The target is cysteine desulfurase from Aerococcaceae.

Target sequence: MAFVEQAKLAGFDRVFKVSPNCKPYTLRDNGFVETKGGNYLYKRELKSTHRSGLVLKVTVDHEIEVLKISLVTSNGLQTVNVNNLANNEMVKEKINFIFDGFIDRNVLVEL

Starting minibinder sequence: SLEGFSEAELIGIFGNFSADQLEAQADQVYQQAQKGPSDSARRQARALRKVSERMFKAAKKAKDYVAAAFYEEEVDYNDALLKLLNQ

In silico complex, binder last:
């Protein structure tokens, strides 16, 4: 998956960019960790109705200009579109709650 | 077919791959892994991990952070493949 200036998670209509007020401390305060490659990674395990969890991933590049957003299986091997999941309302609500928090705390802006 | 190649030979082959080719090959190994245990798939995942690690180190040294993120994800993907294949 490539870095983009405007990211949309598959299965959602919301579009985001990195907030112009986002700094390295903003990312750390919001649960991002610096990767070995010098970028910033947020990973959040989400409970689902299946026994295997899903993981929301958000990556912000070193320059804090571009991002990637994906939902993956717990082992990281398969990208998931939330609309392909049965009983997906709780997962969608949790993901939207996380996005709203990122907006409120100057990680992302919604377009 | 890559079933007859050693890990060392696969590293040589994959070392000539583009980023897109490395990603596509890892996807093919994943499809093989879903069909059951495979020594060939395991050798391929180890070779892909090694080549991706080399490319990651080179990208990091060059301060190509976008490429570094790509190759770091390929390393992690092939690590996960090996965990799957070793079960």
């Amino acid at each position: 998956m490539a870095f983009v200036e405007q990211a949309k998670l598959a299965g959602f209509d919301r579009v985001f960019k990195v907030s112009p007020n986002c700094k390295p401390y903003t990312l750390r305060d919001n649960g991002f960790v610096e990767t070995k490659g010098g970028n910033y990674l947020y990973k959040r395990e989400l409970k689902s109705t299946h026994r295997s969890g899903l993981v929301l991933k958000v990556t912000v590049d070193h320059e804090i200009e571009v991002l990637k957003i994906s939902l993956v299986t717990s082992n990281g091997l398969q990208t998931v579109n939330v609309n392909n999941l049965a009983n997906n309302e709780m997962v969608k609500e949790k993901i939207n709650f996380i996005f709203d928090g990122f907006i409120d705390r100057n990680v992302l802006v919604e377009l | 077919s890559l079933e007859g190649f050693s890990e060392a030979e696969l590293i040589g082959i994959f070392g000539n791959f583009s980023a897109d080719q490395l990603e596509a090959q890892a996807d093919q190994v994943y499809q093989q892994a879903q069909k059951g245990p495979s020594d060939s798939a395991r050798r391929q995942a180890r070779a892909l991990r090694k080549v991706s690690e080399r490319m990651f180190k080179a990208a990091k040294k060059a301060k190509d952070y976008v490429a570094a993120a790509f190759y770091e994800e390929e390393v992690d993907y092939n690590d996960a493949l090996l965990k799957l294949l070793n079960q």

All structures and binding outcomes described here come from computation, not from experiment.

## Candidate 1

Changing E to R at position 72 and L to Q at position 81, both in binder helix 4, gives a candidate predicted to bind far worse than the starting design. Originally, E72 hydrogen-bonds to the backbone of target K36 and G37, and L81 rests against target L77. Arginine cannot accept hydrogen bonds as glutamate does, and glutamine is more polar than leucine, so either edit could undermine this arrangement.

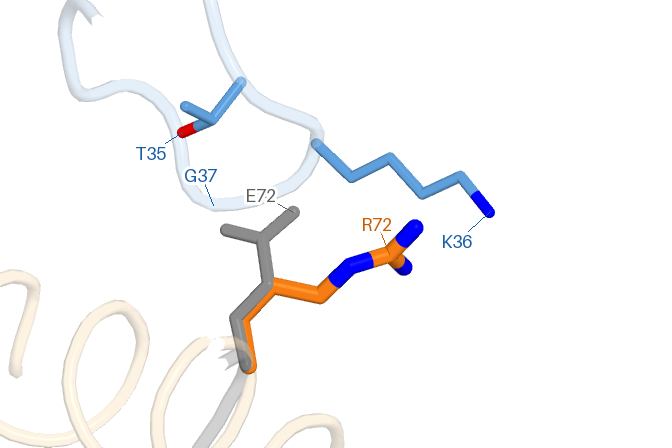
E to R at position 72, overlaid on the earlier complex, with the old side chain gray, the new one orange and target T35, K36 and G37 blue. These views use one predicted model apiece and draw its polar contacts as dashes; the text follows the consensus of the predictions, so the two can differ.

## Candidate 2

With K to L at position 60 and E to D at position 72, predicted binding is much worse. K60, in helix 3, lies against target K36 and G37 and hydrogen-bonds to the K36 backbone. Leucine cannot supply that bond, and the shorter aspartate may not reach the same loop.

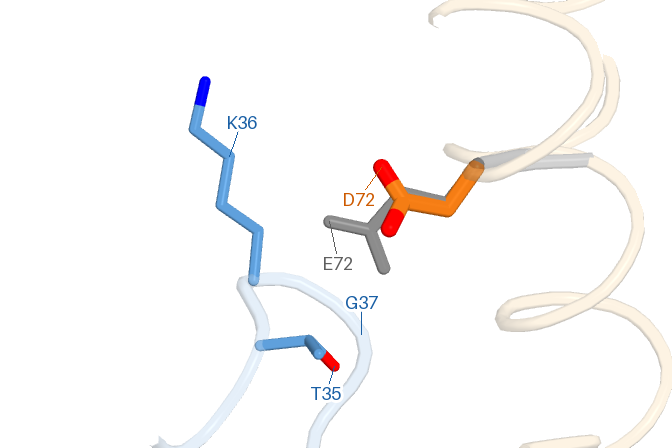
E to D at position 72, overlaid on the earlier complex beside target T35, K36 and G37.

## Candidate 3

This candidate carries F to Y at position 56 and Y to I at position 77, and is predicted to bind far worse. In the working design, F56 of helix 3 covers target K36 and G37, while Y77 of helix 4 meets target L77. An added hydroxyl may fit poorly at the first site, or the lost ring may matter at the second.

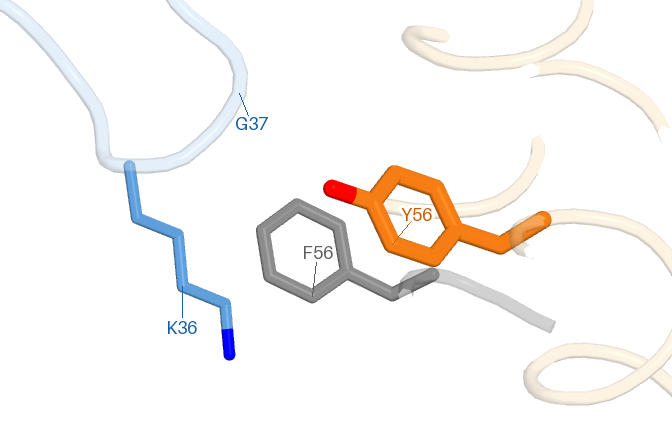
F to Y at position 56, with target K36 and G37.

## Candidate 4

Predicted binding falls sharply with F to L at position 56 and K to R at position 60. Both original residues lean on target K36 and G37. The edits preserve hydrophobicity and charge, respectively, which suggests that shape matters at one or both positions.

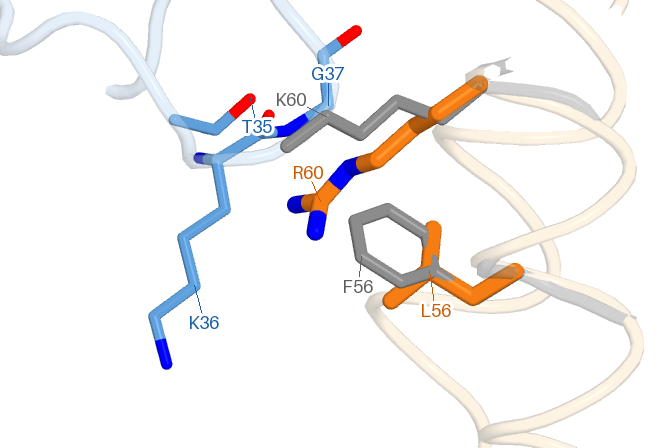
F to L at position 56 and K to R at position 60, overlaid on the earlier complex near target K36 and G37.

## Candidate 5

Combining A to L at position 80 with L to Y at position 81 makes modelled binding far worse. A80 and L81 sit in helix 4 against target L77. Larger side chains may crowd that leucine, although the candidate cannot be placed on the target reliably enough to tell.

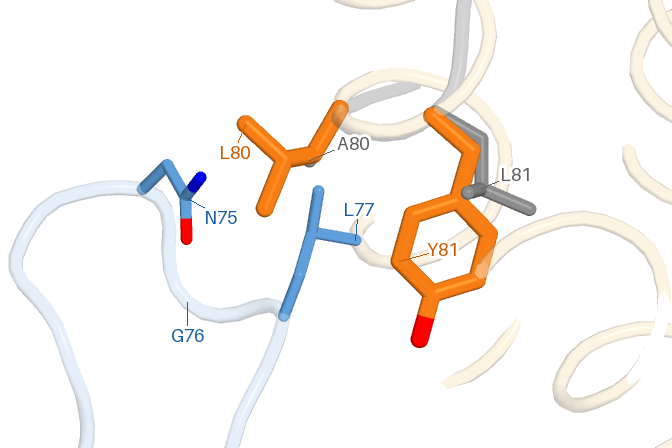
A to L at position 80 and L to Y at position 81, overlaid on the earlier complex near target L77.

## Candidate 6

The edits are E to L at position 23, K to E at position 60, L to M at position 81 and L to F at position 84. The candidate is predicted to bind much worse. Beforehand, E23 of helix 2 only grazes target M1, while L81 and L84 contact target L77. Losing the bond from K60 to the target K36 backbone is a plausible cause, but no edit is isolated.

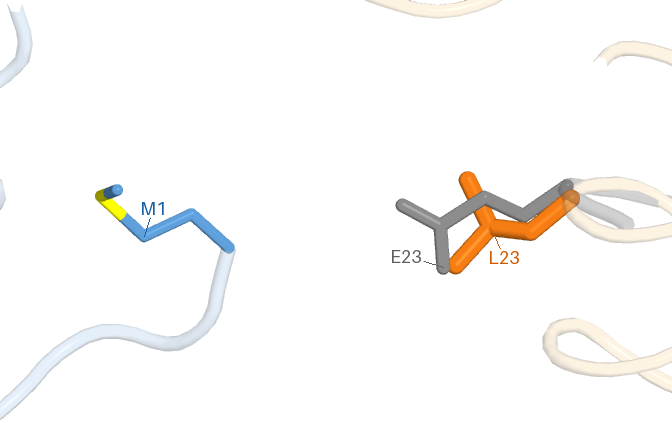
E to L at position 23, overlaid on the earlier complex beside target M1.

## Candidate 7

A candidate with Y to L at position 65 and A to V at position 80 is predicted to bind far worse. Y65, in helix 4, touches target H62 and bonds through its backbone to target N39. Leucine could in principle keep that bond, so the missing ring, or valine's extra bulk beside target L77, seems a likelier cause.

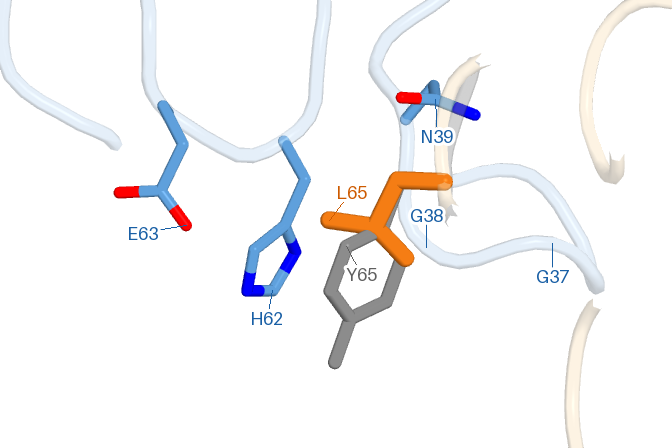
Y to L at position 65, overlaid on the earlier complex near target N39 and H62.

## Candidate 8

Pairing Y to H at position 65 with A to I at position 80 also leaves predicted binding far worse. Histidine offers target H62 a smaller, more polar ring, and isoleucine adds bulk beside target L77. Crowding would fit all three replacements of binder A80, though each comes with another edit.

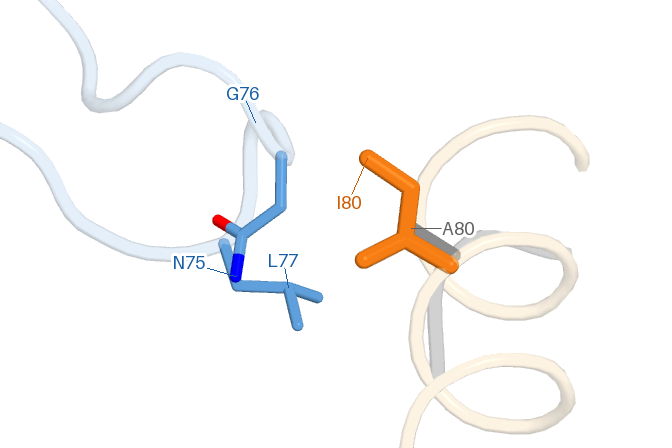
A to I at position 80, overlaid on the earlier complex near target N75, G76 and L77.

## Candidate 9

After A to L at position 69 and E to Y at position 73, the binder is expected to bind much worse. In helix 4 of the working design, A69 fits against target F3 and E73 forms a salt bridge with target K68. Tyrosine removes the pairing charge, and leucine may be too large for the space beside F3.

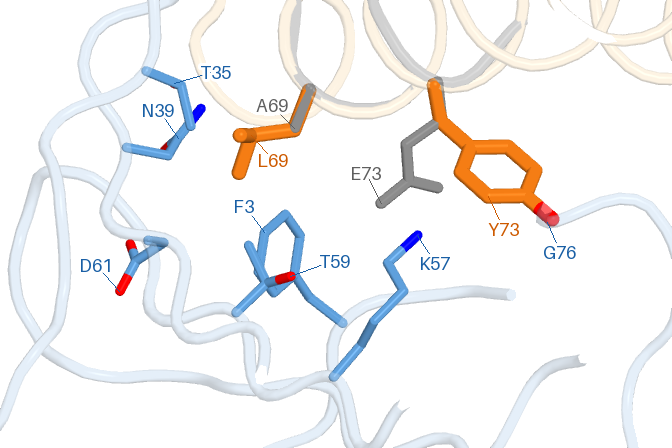
A to L at position 69 and E to Y at position 73, overlaid on the earlier complex near target F3, K57 and T59.

## Candidate 10

With E to R at position 72 and E to Q at position 73, predicted binding is about the same. The binder, however, docks differently. In place of the glutamates' bonds to target K36, G37 and K68, Q73 hydrogen-bonds to target Y42 and R44, and R72 lies against target R105 despite their like charges. The result therefore does not show that the original site tolerates these edits. The starting sequence remains the working design.

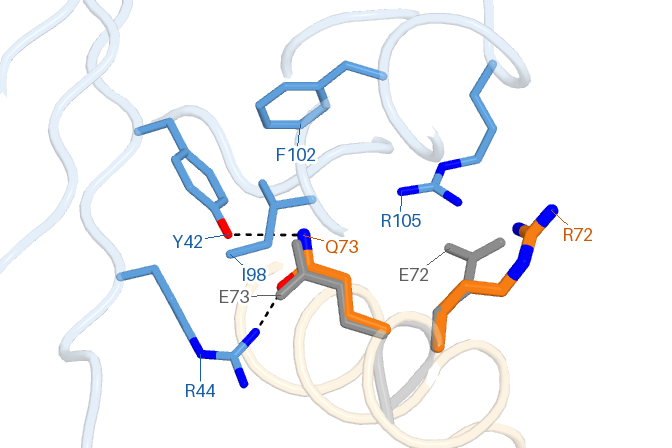
E to R at position 72 and E to Q at position 73 near target Y42, R44 and R105, with the old binder overlaid on the new arrangement.

## Candidate 11

Introducing A to L at position 41 and L to F at position 84 yields a candidate predicted to bind better. Position 41, in helix 3, has no lasting target contact before or after. F84 keeps the helix 4 contact with target L77, while binder L81 largely withdraws from it and binder Y30 loses its hydrogen bond to target Q78. The broader ring may cover the target leucine better, but an indirect effect of L41 is also possible. Both edits enter the working design.

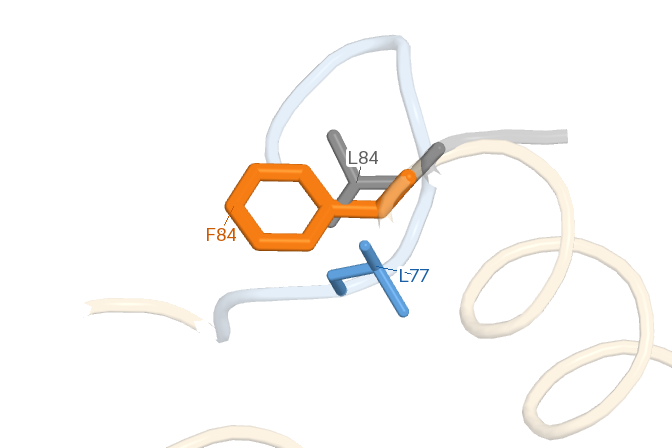
L to F at position 84, with target L77.

## Candidate 12

Changing V to D at position 66 and L to M at position 81 makes predicted binding far worse than for the new working design. Binder V66, in helix 4, contacts target F3, whereas L81 now only brushes target L77. Aspartate is probably a poor partner for the nonpolar ring of F3, though the methionine may contribute.

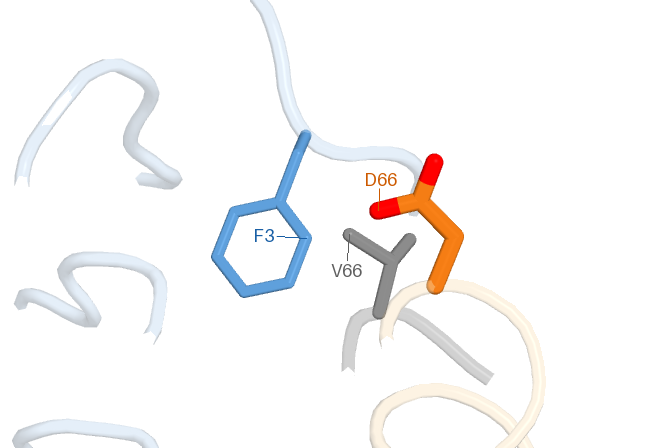
V to D at position 66, with target F3.

## Candidate 13

This candidate, with V to R at position 66 and A to S at position 68, is predicted to bind far better. Binder R66 retains the contact with target F3, extends to target D61 and V66, and forms salt bridges with target D61 and E65. Its long side chain appears to suit a nonpolar patch bordered by acids, which might also have repelled the earlier aspartate. Nearby in helix 4, S68 hydrogen-bonds to the backbone of target G37, which alanine hardly reached. Either edit could drive the gain, and both are carried forward.

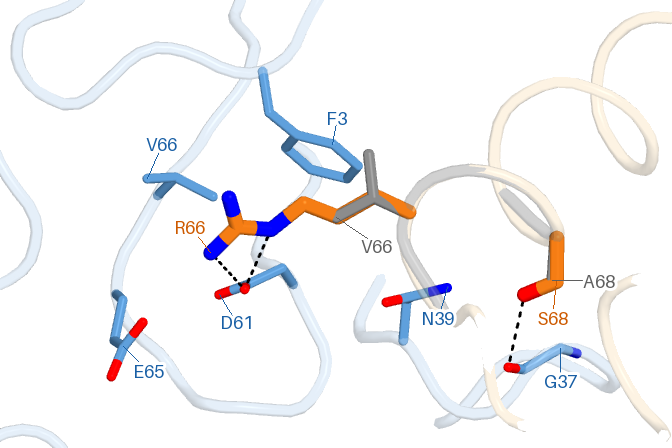
V to R at position 66 and A to S at position 68, with target F3, G37, D61 and E65.

## Candidate 14

The edits are F to K at position 5, L to G at position 10, N to Q at position 16 and D to Q at position 27. Modelled binding is better. These positions lie in a loop (5), helix 1 (10 and 16) and helix 2 (27), and none engages the target consistently before or after. The contacts do not explain the gain. All four edits join the working design.

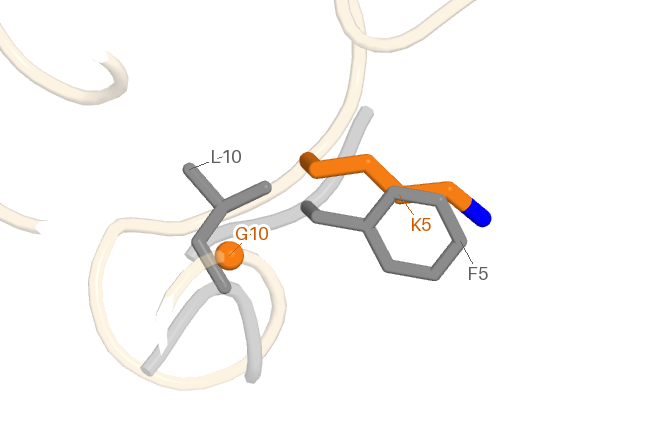
F to K at position 5 and L to G at position 10, with no target residue near enough to draw.

## Candidate 15

Helix 4 receives Y to Q at position 65, E to L at position 72, Y to L at position 77 and L to Y at position 81. The result is predicted to bind far worse. In the working design, E72 now bonds to target T35 as well as the K36 and G37 backbone, and Y77 bonds to the backbone of target L77. Leucine side chains can do neither, which may explain the decline. Removing the ring beside target H62 or adding one near target L77 could also contribute.

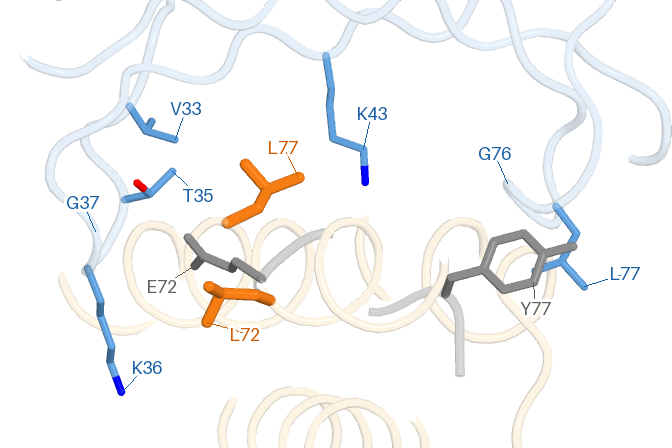
E to L at position 72 and Y to L at position 77, with target T35, K36, G37 and L77.

## Candidate 16

Together, F to W at position 56, Y to A at position 65, E to N at position 72 and L to R at position 81 give much worse predicted binding. Bulkier tryptophan and shorter, neutral asparagine may disturb the fit around target K36 and G37. Alanine also lacks the ring that meets target H62, and arginine brings charge near target L77. These effects cannot be separated, and the edits are dropped.

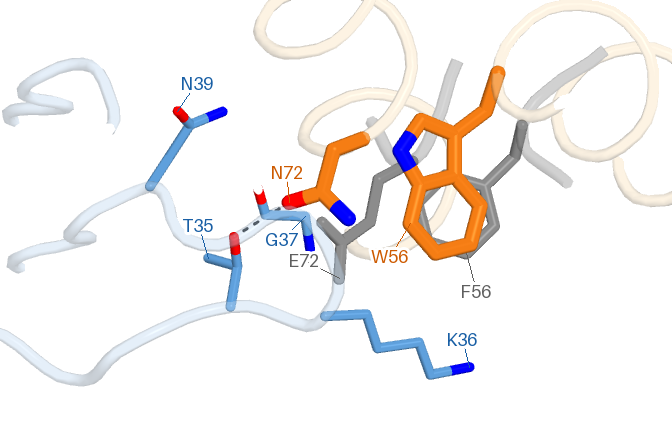
F to W at position 56 and E to N at position 72, with target T35, K36, G37 and N39.

## Final design

Candidate 14, which also carries the edits of candidates 11 and 13, is the best overall and is predicted to bind far better than the starting design.

Final sequence: SLEGKSEAEGIGIFGQFSADQLEAQAQQVYQQAQKGPSDSLRRQARALRKVSERMFKAAKKAKDYRASAFYEEEVDYNDALLKFLNQ

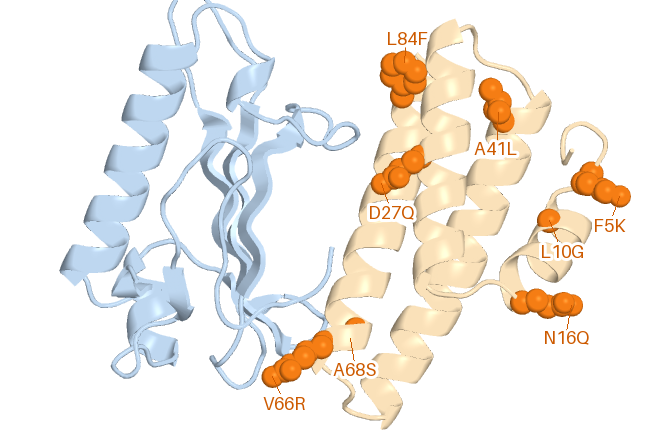
The final complex, with the target pale blue, the binder pale orange and side chains that differ from the start as orange spheres.

The predictions favor an interface carried by binder helices 3 and 4. Around target T35 to G37, they favor phenylalanine at position 56 and hydrogen-bonding side chains that reach the loop backbone: lysine at 60, serine at 68 and glutamate at 72. Alongside, they favor tyrosine at 65 against target H62 and a small alanine at 69 against target F3. Charges are best complemented, with arginine at 66 facing target D61 and E65, and glutamate at 73 facing target K68. Target L77 is best enclosed by the binder's aromatic Y30, Y77 and F84, with a small residue at 80.

The predictions argue against an acid at position 66, extra bulk at 69 or 80, and even conservative replacements at 56, 60 or 72. Because every candidate combines edits, each single-position preference remains an inference.